Improving a nanobody against a Lactobacillus helicase domain

The target is a helicase C-terminal domain protein from Lactobacillus, and the sequence used here may cover only one domain of it. The binding site is largely helical, with aromatic and aliphatic side chains lying among charged ones. The binder is a 115-residue nanobody. Every structure and outcome below comes from computation, and none has been measured.

Target sequence: MIKQIKQILDMKKPLLIFVPRIKELPAYEEYISSIFKASKIVSVYAGDKDRQAKVASFRKREIDILLTTTILERGVTFKHVQVIVIAADDPIYNTPSLVQIAGRVGRSADDRDGLVLFCYHKYTKSIREAMRQIRMMNR

Starting nanobody: EVQLVESGGGLVQTGDSLRLSCAASGSISNILAMAWFRQAPGKQRELVARVFIDDIKNYADFAKVRFTISRDTAKQTVYLQMSSLRPEDTAVYYCAVRTPSERYWGQGTQVTVSS

Here is the predicted structure of the unmutated complex.
Amino acid sequence: MIKQIKQILDMKKPLLIFVPRIKELPAYEEYISSIFKASKIVSVYAGDKDRQAKVASFRKREIDILLTTTILERGVTFKHVQVIVIAADDPIYNTPSLVQIAGRVGRSADDRDGLVLFCYHKYTKSIREAMRQIRMMNR
Amino acid sequence: EVQLVESGGGLVQTGDSLRLSCAASGSISNILAMAWFRQAPGKQRELVARVFIDDIKNYADFAKVRFTISRDTAKQTVYLQMSSLRPEDTAVYYCAVRTPSERYWGQGTQVTVSS
Repeated sequence: MIKQIKQILDMKKPLLIFVPRIKELPAYEEYISSIFKASKIVSVYAGDKDRQAKVASFRKREIDILLTTTILERGVTFKHVQVIVIAADDPIYNTPSLVQIAGRVGRSADDRDGLVLFCYHKYTKSIREAMRQIRMMNR
Repeated sequence: EVQLVESGGGLVQTGDSLRLSCAASGSISNILAMAWFRQAPGKQRELVARVFIDDIKNYADFAKVRFTISRDTAKQTVYLQMSSLRPEDTAVYYCAVRTPSERYWGQGTQVTVSS
């Protein structure tokens, strides 16, 4: 994971990181911020009163990494955005949710080769099926 | 119930070295980081050093040269090697363990550095 984050940041591409639960955002934000001290890192969740401003700043490339528990605005594309899913084997994620998350990257005409990385300890059926569907959709 | 138990504190002289140890009494799932904090009388608790599960380490500026953090993953144990100790290092040193959902603290061990 950390190696891939470094590569994305070196390419000057925006990074969207999915975290399973709101409760876990502070821990992951602290972890990533402690490693990538020069990068602007912000977290957002569904009930966040600053959500629209944070998403706007991310779209303007004023934020390098946006940590989120939720699919952000529907119908809004994030050009050149790269996607990482932390704990993609967590029971909160199923095949439909992983495919929907991955679609944030593969839907832009300008970023057909965007990265989607699933981080996991167990290679679940949900992850396998999601990857199969994503590959079919990107053909 | 998991307890963190610190050891290795004590009274030493300026220039001495100490090695602090901290072990978890039970199994902690999904450890993200292990750390040492310190609190001197009348001051706020501050980070000394932290080691993440991937062995990436952070040090406070005062600790970068003189202190080394390490861990033993097999034993859920974290160490702080302190060298060239100064009176300003006098504090209670606390072990901490971070998971995505929880933070665990030890009771602390006193380190006193006399001139």

Residues are numbered sequentially along each chain, without an antibody numbering scheme. In the starting model, the binder's CDR1 places Leu32 against target Ala27 and Tyr28. CDR2 covers target Tyr31, Ser34 and Ile35, while CDR3 lies over target Lys23, Glu24, Ala27 and Tyr28. Binder Arg50 and Arg103 form salt bridges with target Glu30.

Each candidate is made by substitution in the best binder so far, the incumbent, and is compared with it.

1. Carrying Arg50Met/Arg103Lys, the binder is predicted to bind far more weakly than the starting design. Both arginines pair with target Glu30 in the incumbent. Methionine has no charge, and lysine keeps the charge with less reach and fewer hydrogen-bond donors. The candidate cannot be placed confidently on the target, possibly because this pairing suffers, and the starting design stays.

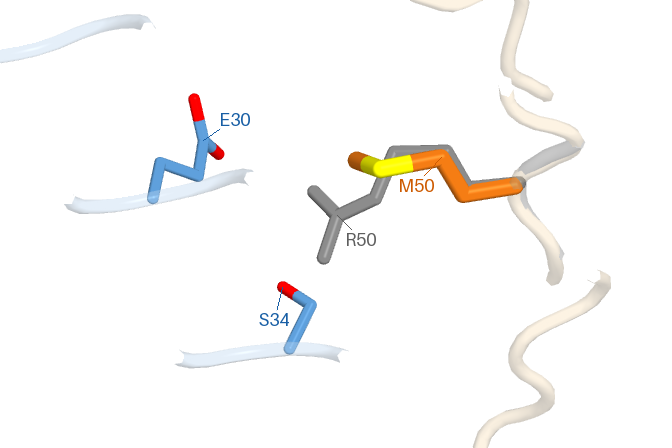
Arg50Met is laid onto the earlier pose near target Glu30 and Ser34, with the old side chain gray, the new one orange and target residues blue. Dashes in these pictures mark polar contacts in a single prediction; a bond that most other predictions lack is treated as absent in the text.

2. Thr99Ile in the binder leaves predicted binding about as it is. Threonine only grazes target Ala27, and isoleucine does the same. A more hydrophobic side chain seems to offer little where there is so little to touch, and it is not kept.

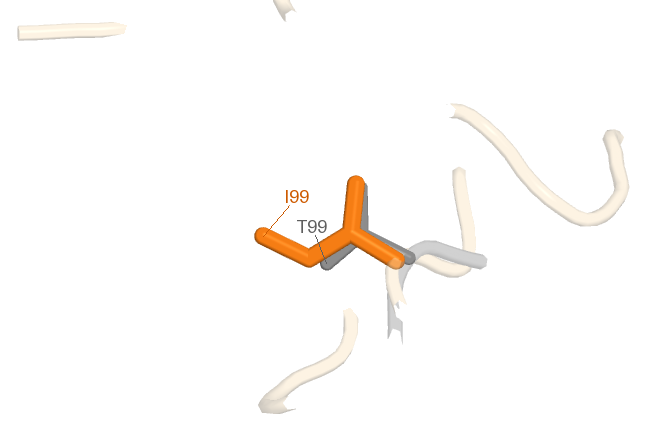
Thr99Ile is shown with no target residue close enough to draw.

3. Pro100Ile/Ser101Leu probably impairs binding severely, according to the prediction. In the incumbent, Pro100 rests on target Glu24 and Tyr28, and Ser101 on target Lys23. No reliable pose emerges with the larger side chains. Losing proline may loosen CDR3, or leucine may suit its charged surroundings poorly, but the pair cannot be separated.

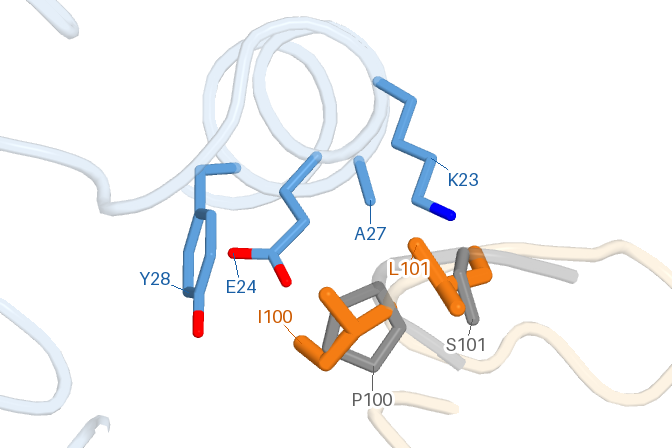
Pro100Ile/Ser101Leu is shown with target Lys23, Glu24, Ala27 and Tyr28.

4. With Leu32Asp/Phe52Ile, the binder is expected to fall far below the incumbent. Leu32 packs against target Ala27 and Tyr28, and Phe52 against target Tyr31 and Ser34. The candidate brings a charge to a nonpolar contact and removes an aromatic ring. Either could explain why its placement becomes uncertain.

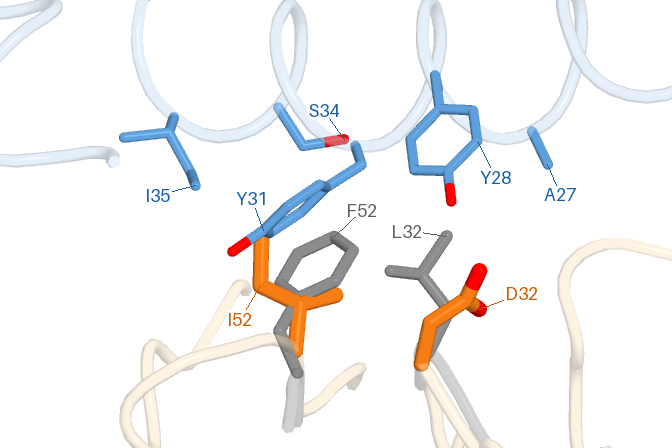
Leu32Asp/Phe52Ile is laid onto the earlier pose beside target Ala27, Tyr28, Tyr31, Ser34 and Ile35.

5. Ala33Ile/Asp54Glu strengthens predicted binding. Ala33 makes no lasting contact, whereas isoleucine reaches target Glu30 and Tyr31. The longer Glu54 gives up aspartate's hydrogen bond and packing with target Tyr31 and lies against target Ile2. Binder Phe52 also gains contact with target Ile35, and binder Ile53 with target Tyr31. Broader packing is a plausible cause, though neither substitution can be credited alone. Both enter the new incumbent.

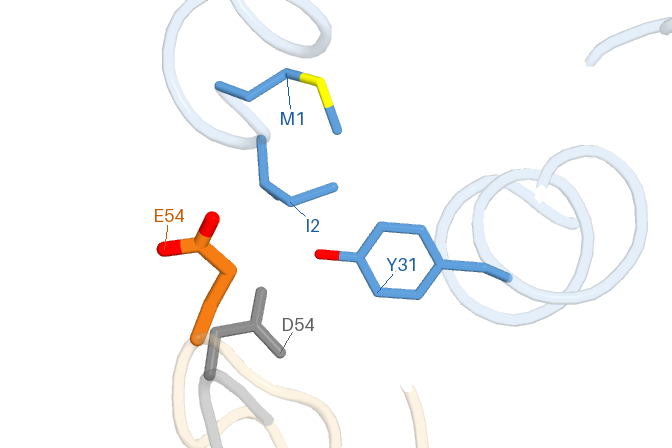
Asp54Glu is shown with target Met1, Ile2 and Tyr31.

6. Asn58Gln is predicted to improve binding. Asn58, hydrogen-bonded to target Ser34 at the start, only brushes it in the incumbent. Glutamine carries the same amide one carbon further out and forms a hydrogen bond to the backbone of that serine. The extra reach probably accounts for the gain, and Gln58 is carried forward.

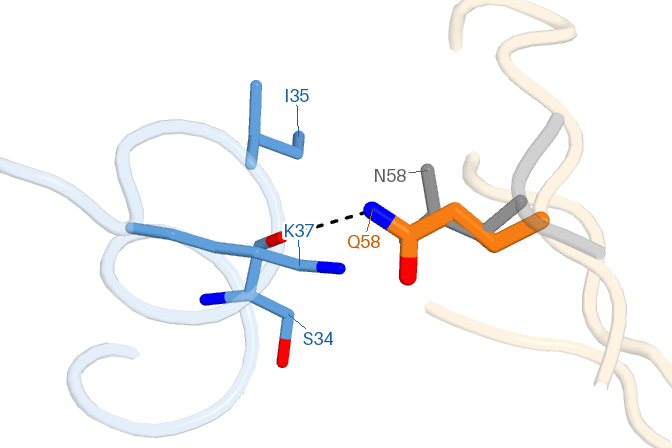
Asn58Gln is shown with target Ser34, Ile35 and Lys37.

7. Carrying Leu32Phe/Arg103Tyr, the binder is greatly impaired in modelled binding. Phenylalanine is bulkier and flatter than the leucine fitted against target Ala27 and Tyr28, and tyrosine cannot reproduce arginine's salt bridge with target Glu30. Crowding, lost charge or both may leave it without a dependable pose. The incumbent stands.

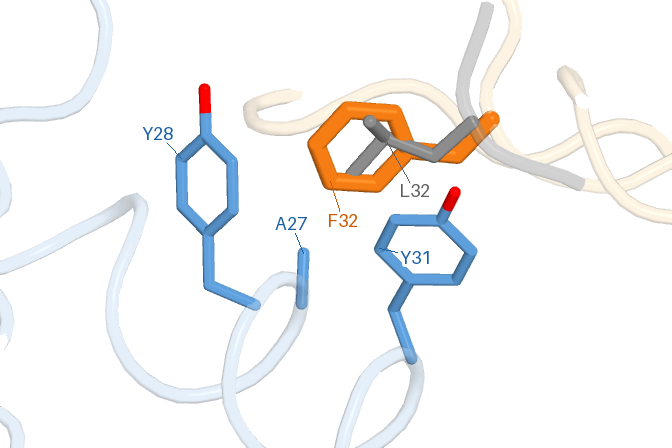
Leu32Phe is shown with target Ala27, Tyr28 and Tyr31.

8. Glu54Trp/Pro100Phe greatly weakens predicted binding. The binder shifts on the target. Position 54 leaves target Ile2, and its tryptophan hydrogen-bonds to target Glu24 and packs against Ala27, Tyr28 and Tyr31. Position 100 moves from target Glu24 and Tyr28 to Ile22, Lys23, Pro26 and Tyr45.

Binder Leu32 trades target Tyr28 for Lys23 and Pro26, and binder Arg50 comes against target Glu30. Binder Ile33 loses target Tyr31, and binder Phe52 loses target Ser34. The large rings find new partners, apparently at the cost of a better overall fit, and are not kept.

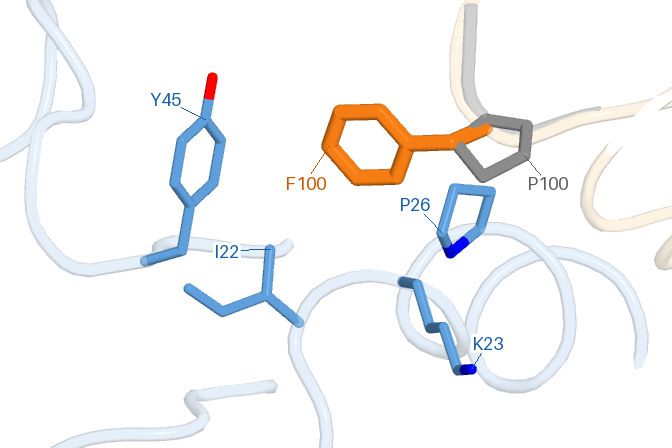
Pro100Phe is shown with target Ile22, Lys23, Pro26 and Tyr45, with the old binder laid onto the new pose.

9. Gln58Glu/Ser101Asp probably impairs binding, as modelled. Glu58 forms a salt bridge with target Lys37 but lacks glutamine's bond to the backbone of target Ser34. Asp101 packs and pairs with target Lys23, which serine scarcely touches. Salt bridges to exposed lysines often repay little of the cost of shedding water, so they may not make up for the lost hydrogen bond. The incumbent stays.

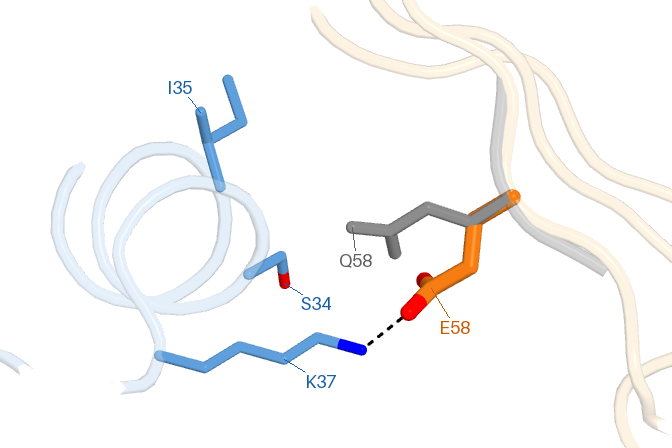
Gln58Glu is shown with target Ser34, Ile35 and Lys37.

10. With Ile53Ser/Arg98Leu, the binder is predicted to bind better than the incumbent. Ser53 replaces packing on target Tyr31 with a hydrogen bond to it. Arg98 touches target Ala27 and by now has a salt bridge with target Glu30; leucine gives up the bridge and packs against both residues. Binder Ile33 loses its contact with target Glu30.

With binder Arg103 already pairing with that glutamate, a nonpolar residue may serve better at position 98, although the serine could equally supply the gain. Both substitutions are carried forward.

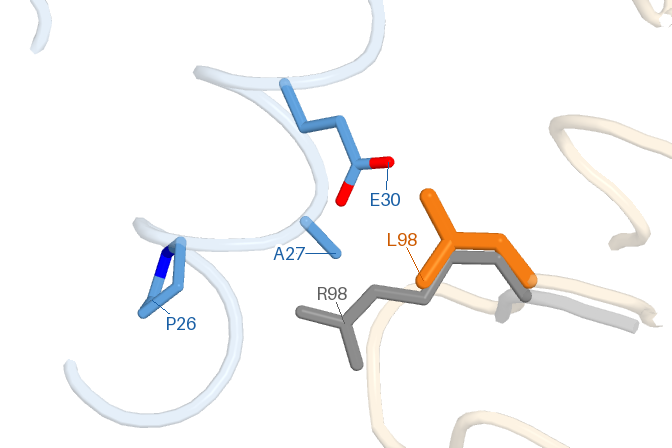
Arg98Leu is shown with target Pro26, Ala27 and Glu30.

11. Asn30Asp/Leu32Phe sharply weakens predicted binding. In the incumbent, binder Asn30 hydrogen-bonds to target His121, and Leu32 sits against target Ala27, Tyr28 and Tyr31. No convincing pose is found. Phe32 also appears in candidate 7, which casts suspicion on its bulk, but aspartate's loss of a hydrogen-bond donor may matter too.

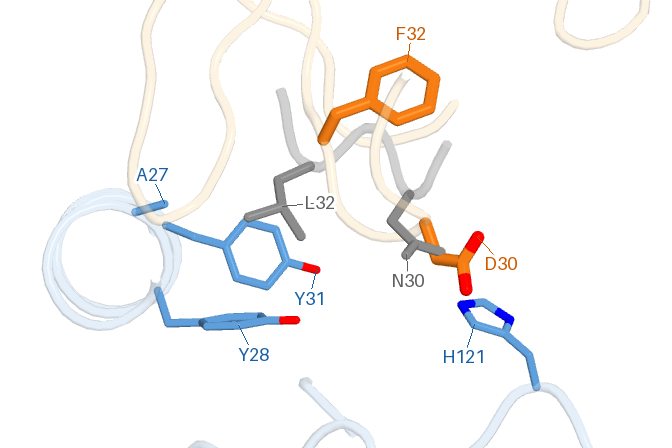
Asn30Asp/Leu32Phe is laid onto the earlier pose beside target Ala27, Tyr28, Tyr31 and His121.

12. Ser101Lys/Arg103Gly is expected to impair binding severely. Ser101 has no steady partner in the incumbent, and lysine merely skims target Glu24. Glycine removes the Arg103 salt bridge with target Glu30, and binder Leu98 loses its packing there too. Binder Arg50 takes up a bridge to that glutamate, but this seems an inadequate replacement. The incumbent is retained.

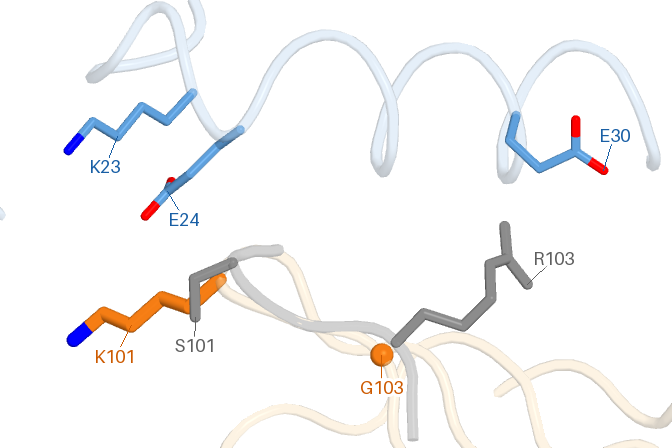
Ser101Lys/Arg103Gly is shown with target Lys23, Glu24 and Glu30.

13. Carrying Leu98Lys, the binder has a far lower predicted affinity. Lysine keeps leucine's contacts with target Ala27 and Glu30 and adds a salt bridge to the glutamate, as does binder Arg50. The contacts alone do not explain the loss. Positive charge may be crowded or partly buried here, which would also fit the gain in candidate 10, where Arg98 is replaced. Leu98 stays.

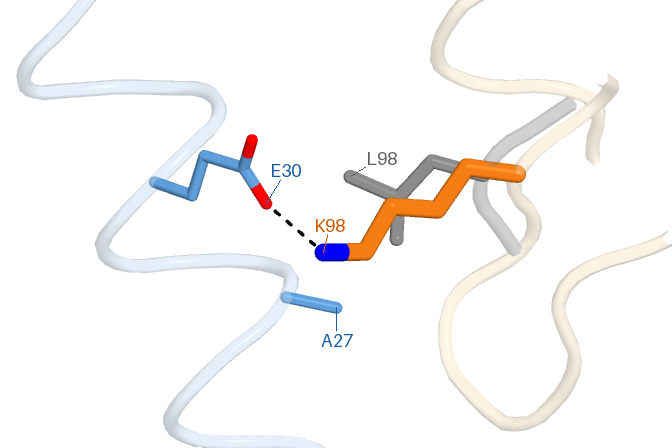
Leu98Lys is shown with target Ala27 and Glu30.

14. Ile56Met/Gln58Asn greatly weakens modelled binding. Flexible methionine replaces the branched side chain packed against target Ile35, and asparagine shortens the one that reaches the backbone of target Ser34. The pose becomes uncertain. Reversing the gain of candidate 6 probably contributes, but earlier incumbents bind in the model with Asn58, so methionine may share the blame.

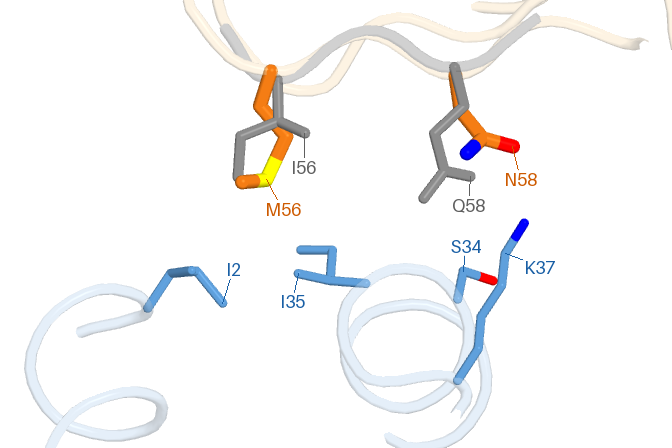
Ile56Met/Gln58Asn is laid onto the earlier pose beside target Ile2, Ser34, Ile35 and Lys37.

15. Phe52Gln/Thr99Ile is predicted to impair binding heavily. Phe52 spans target Tyr31, Ser34 and Ile35, whereas Thr99 still only grazes target Ala27. The model cannot settle on a placement. Since Thr99Ile alone is neutral in candidate 2, albeit in an earlier background, exchanging the ring for a polar amide is the likelier cause.

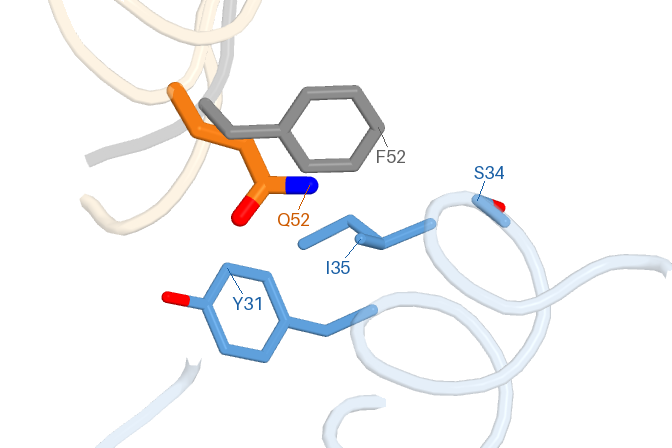
Phe52Gln is laid onto the earlier pose beside target Tyr31, Ser34 and Ile35.

16. With Leu98Asn/Pro100Gly, the binder is computed to be far weaker than the incumbent. Asparagine makes the contact with target Ala27 and Glu30 polar. Glycine removes the ring lying on target Glu24 and Tyr28 and frees the backbone. A less hydrophobic, more mobile CDR3 could explain the lack of a reliable pose.

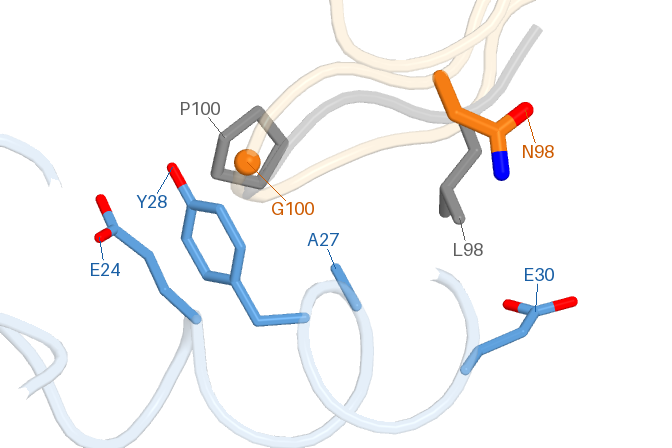
Leu98Asn/Pro100Gly is shown with target Glu24, Ala27, Tyr28 and Glu30.

17. Leu32Arg/Thr99Gln strongly weakens predicted binding, again with no trustworthy pose. Arginine brings length and charge to the spot where leucine meets target Ala27, Tyr28 and Tyr31. Thr99 is only marginally in contact with target Ala27, so position 32 is the likelier source of the loss. Neither substitution is kept.

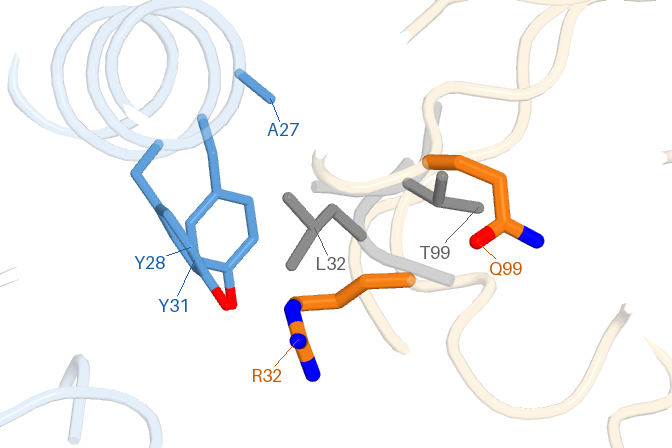
Leu32Arg/Thr99Gln is laid onto the earlier pose beside target Ala27, Tyr28 and Tyr31.

The best design overall is candidate 10, which carries Ala33Ile/Ile53Ser/Asp54Glu/Asn58Gln/Arg98Leu. It is predicted to bind far better than the starting nanobody, and its interface is modelled with confidence.

Final nanobody: EVQLVESGGGLVQTGDSLRLSCAASGSISNILIMAWFRQAPGKQRELVARVFSEDIKQYADFAKVRFTISRDTAKQTVYLQMSSLRPEDTAVYYCAVLTPSERYWGQGTQVTVSS

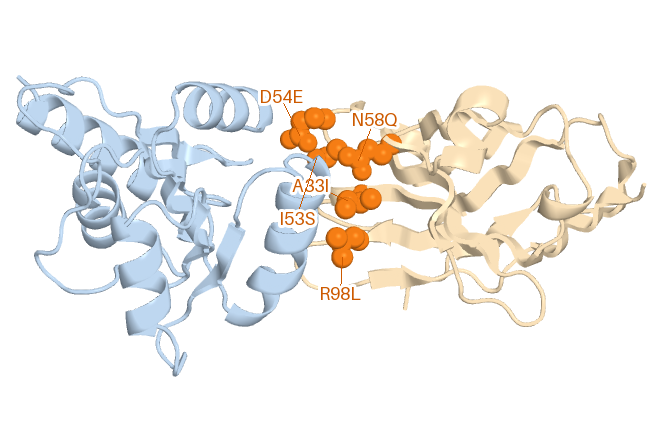
The final complex is shown with the target pale blue, the binder pale orange and the side chains that differ from the start as orange spheres.

The predictions favor close nonpolar packing along the target's helical face from Ala27 to Ile35. On the binder, that means a medium aliphatic residue at Leu32, an aromatic at Phe52, branched side chains at Ile33 and Ile56, an uncharged Leu98 and a compact, rigid Pro100. Most of these positions change only in pairs, so their individual importance is inferred.

Around that core, the models favor polar groups of suitable reach. Binder Gln58 bonds to the backbone of target Ser34, binder Ser53 and Glu54 to target Tyr31, and binder Asn30 to target His121. Binder Arg103 supplies the salt bridge to target Glu30, and every candidate replacing it fares far worse. Binder Arg50 ends up hydrogen-bonded to target Ser34, though near the like charge of target Lys37, while binder Thr99 and Ser101 contribute little contact.

The predictions argue against charge or extra bulk at binder position 32, loss of the rings at 52 and 100, large aromatics at 54 and 100 together, and lysine at 98. They give no support to adding salt bridges for their own sake, and favor substitutions that extend the fit while preserving the pose.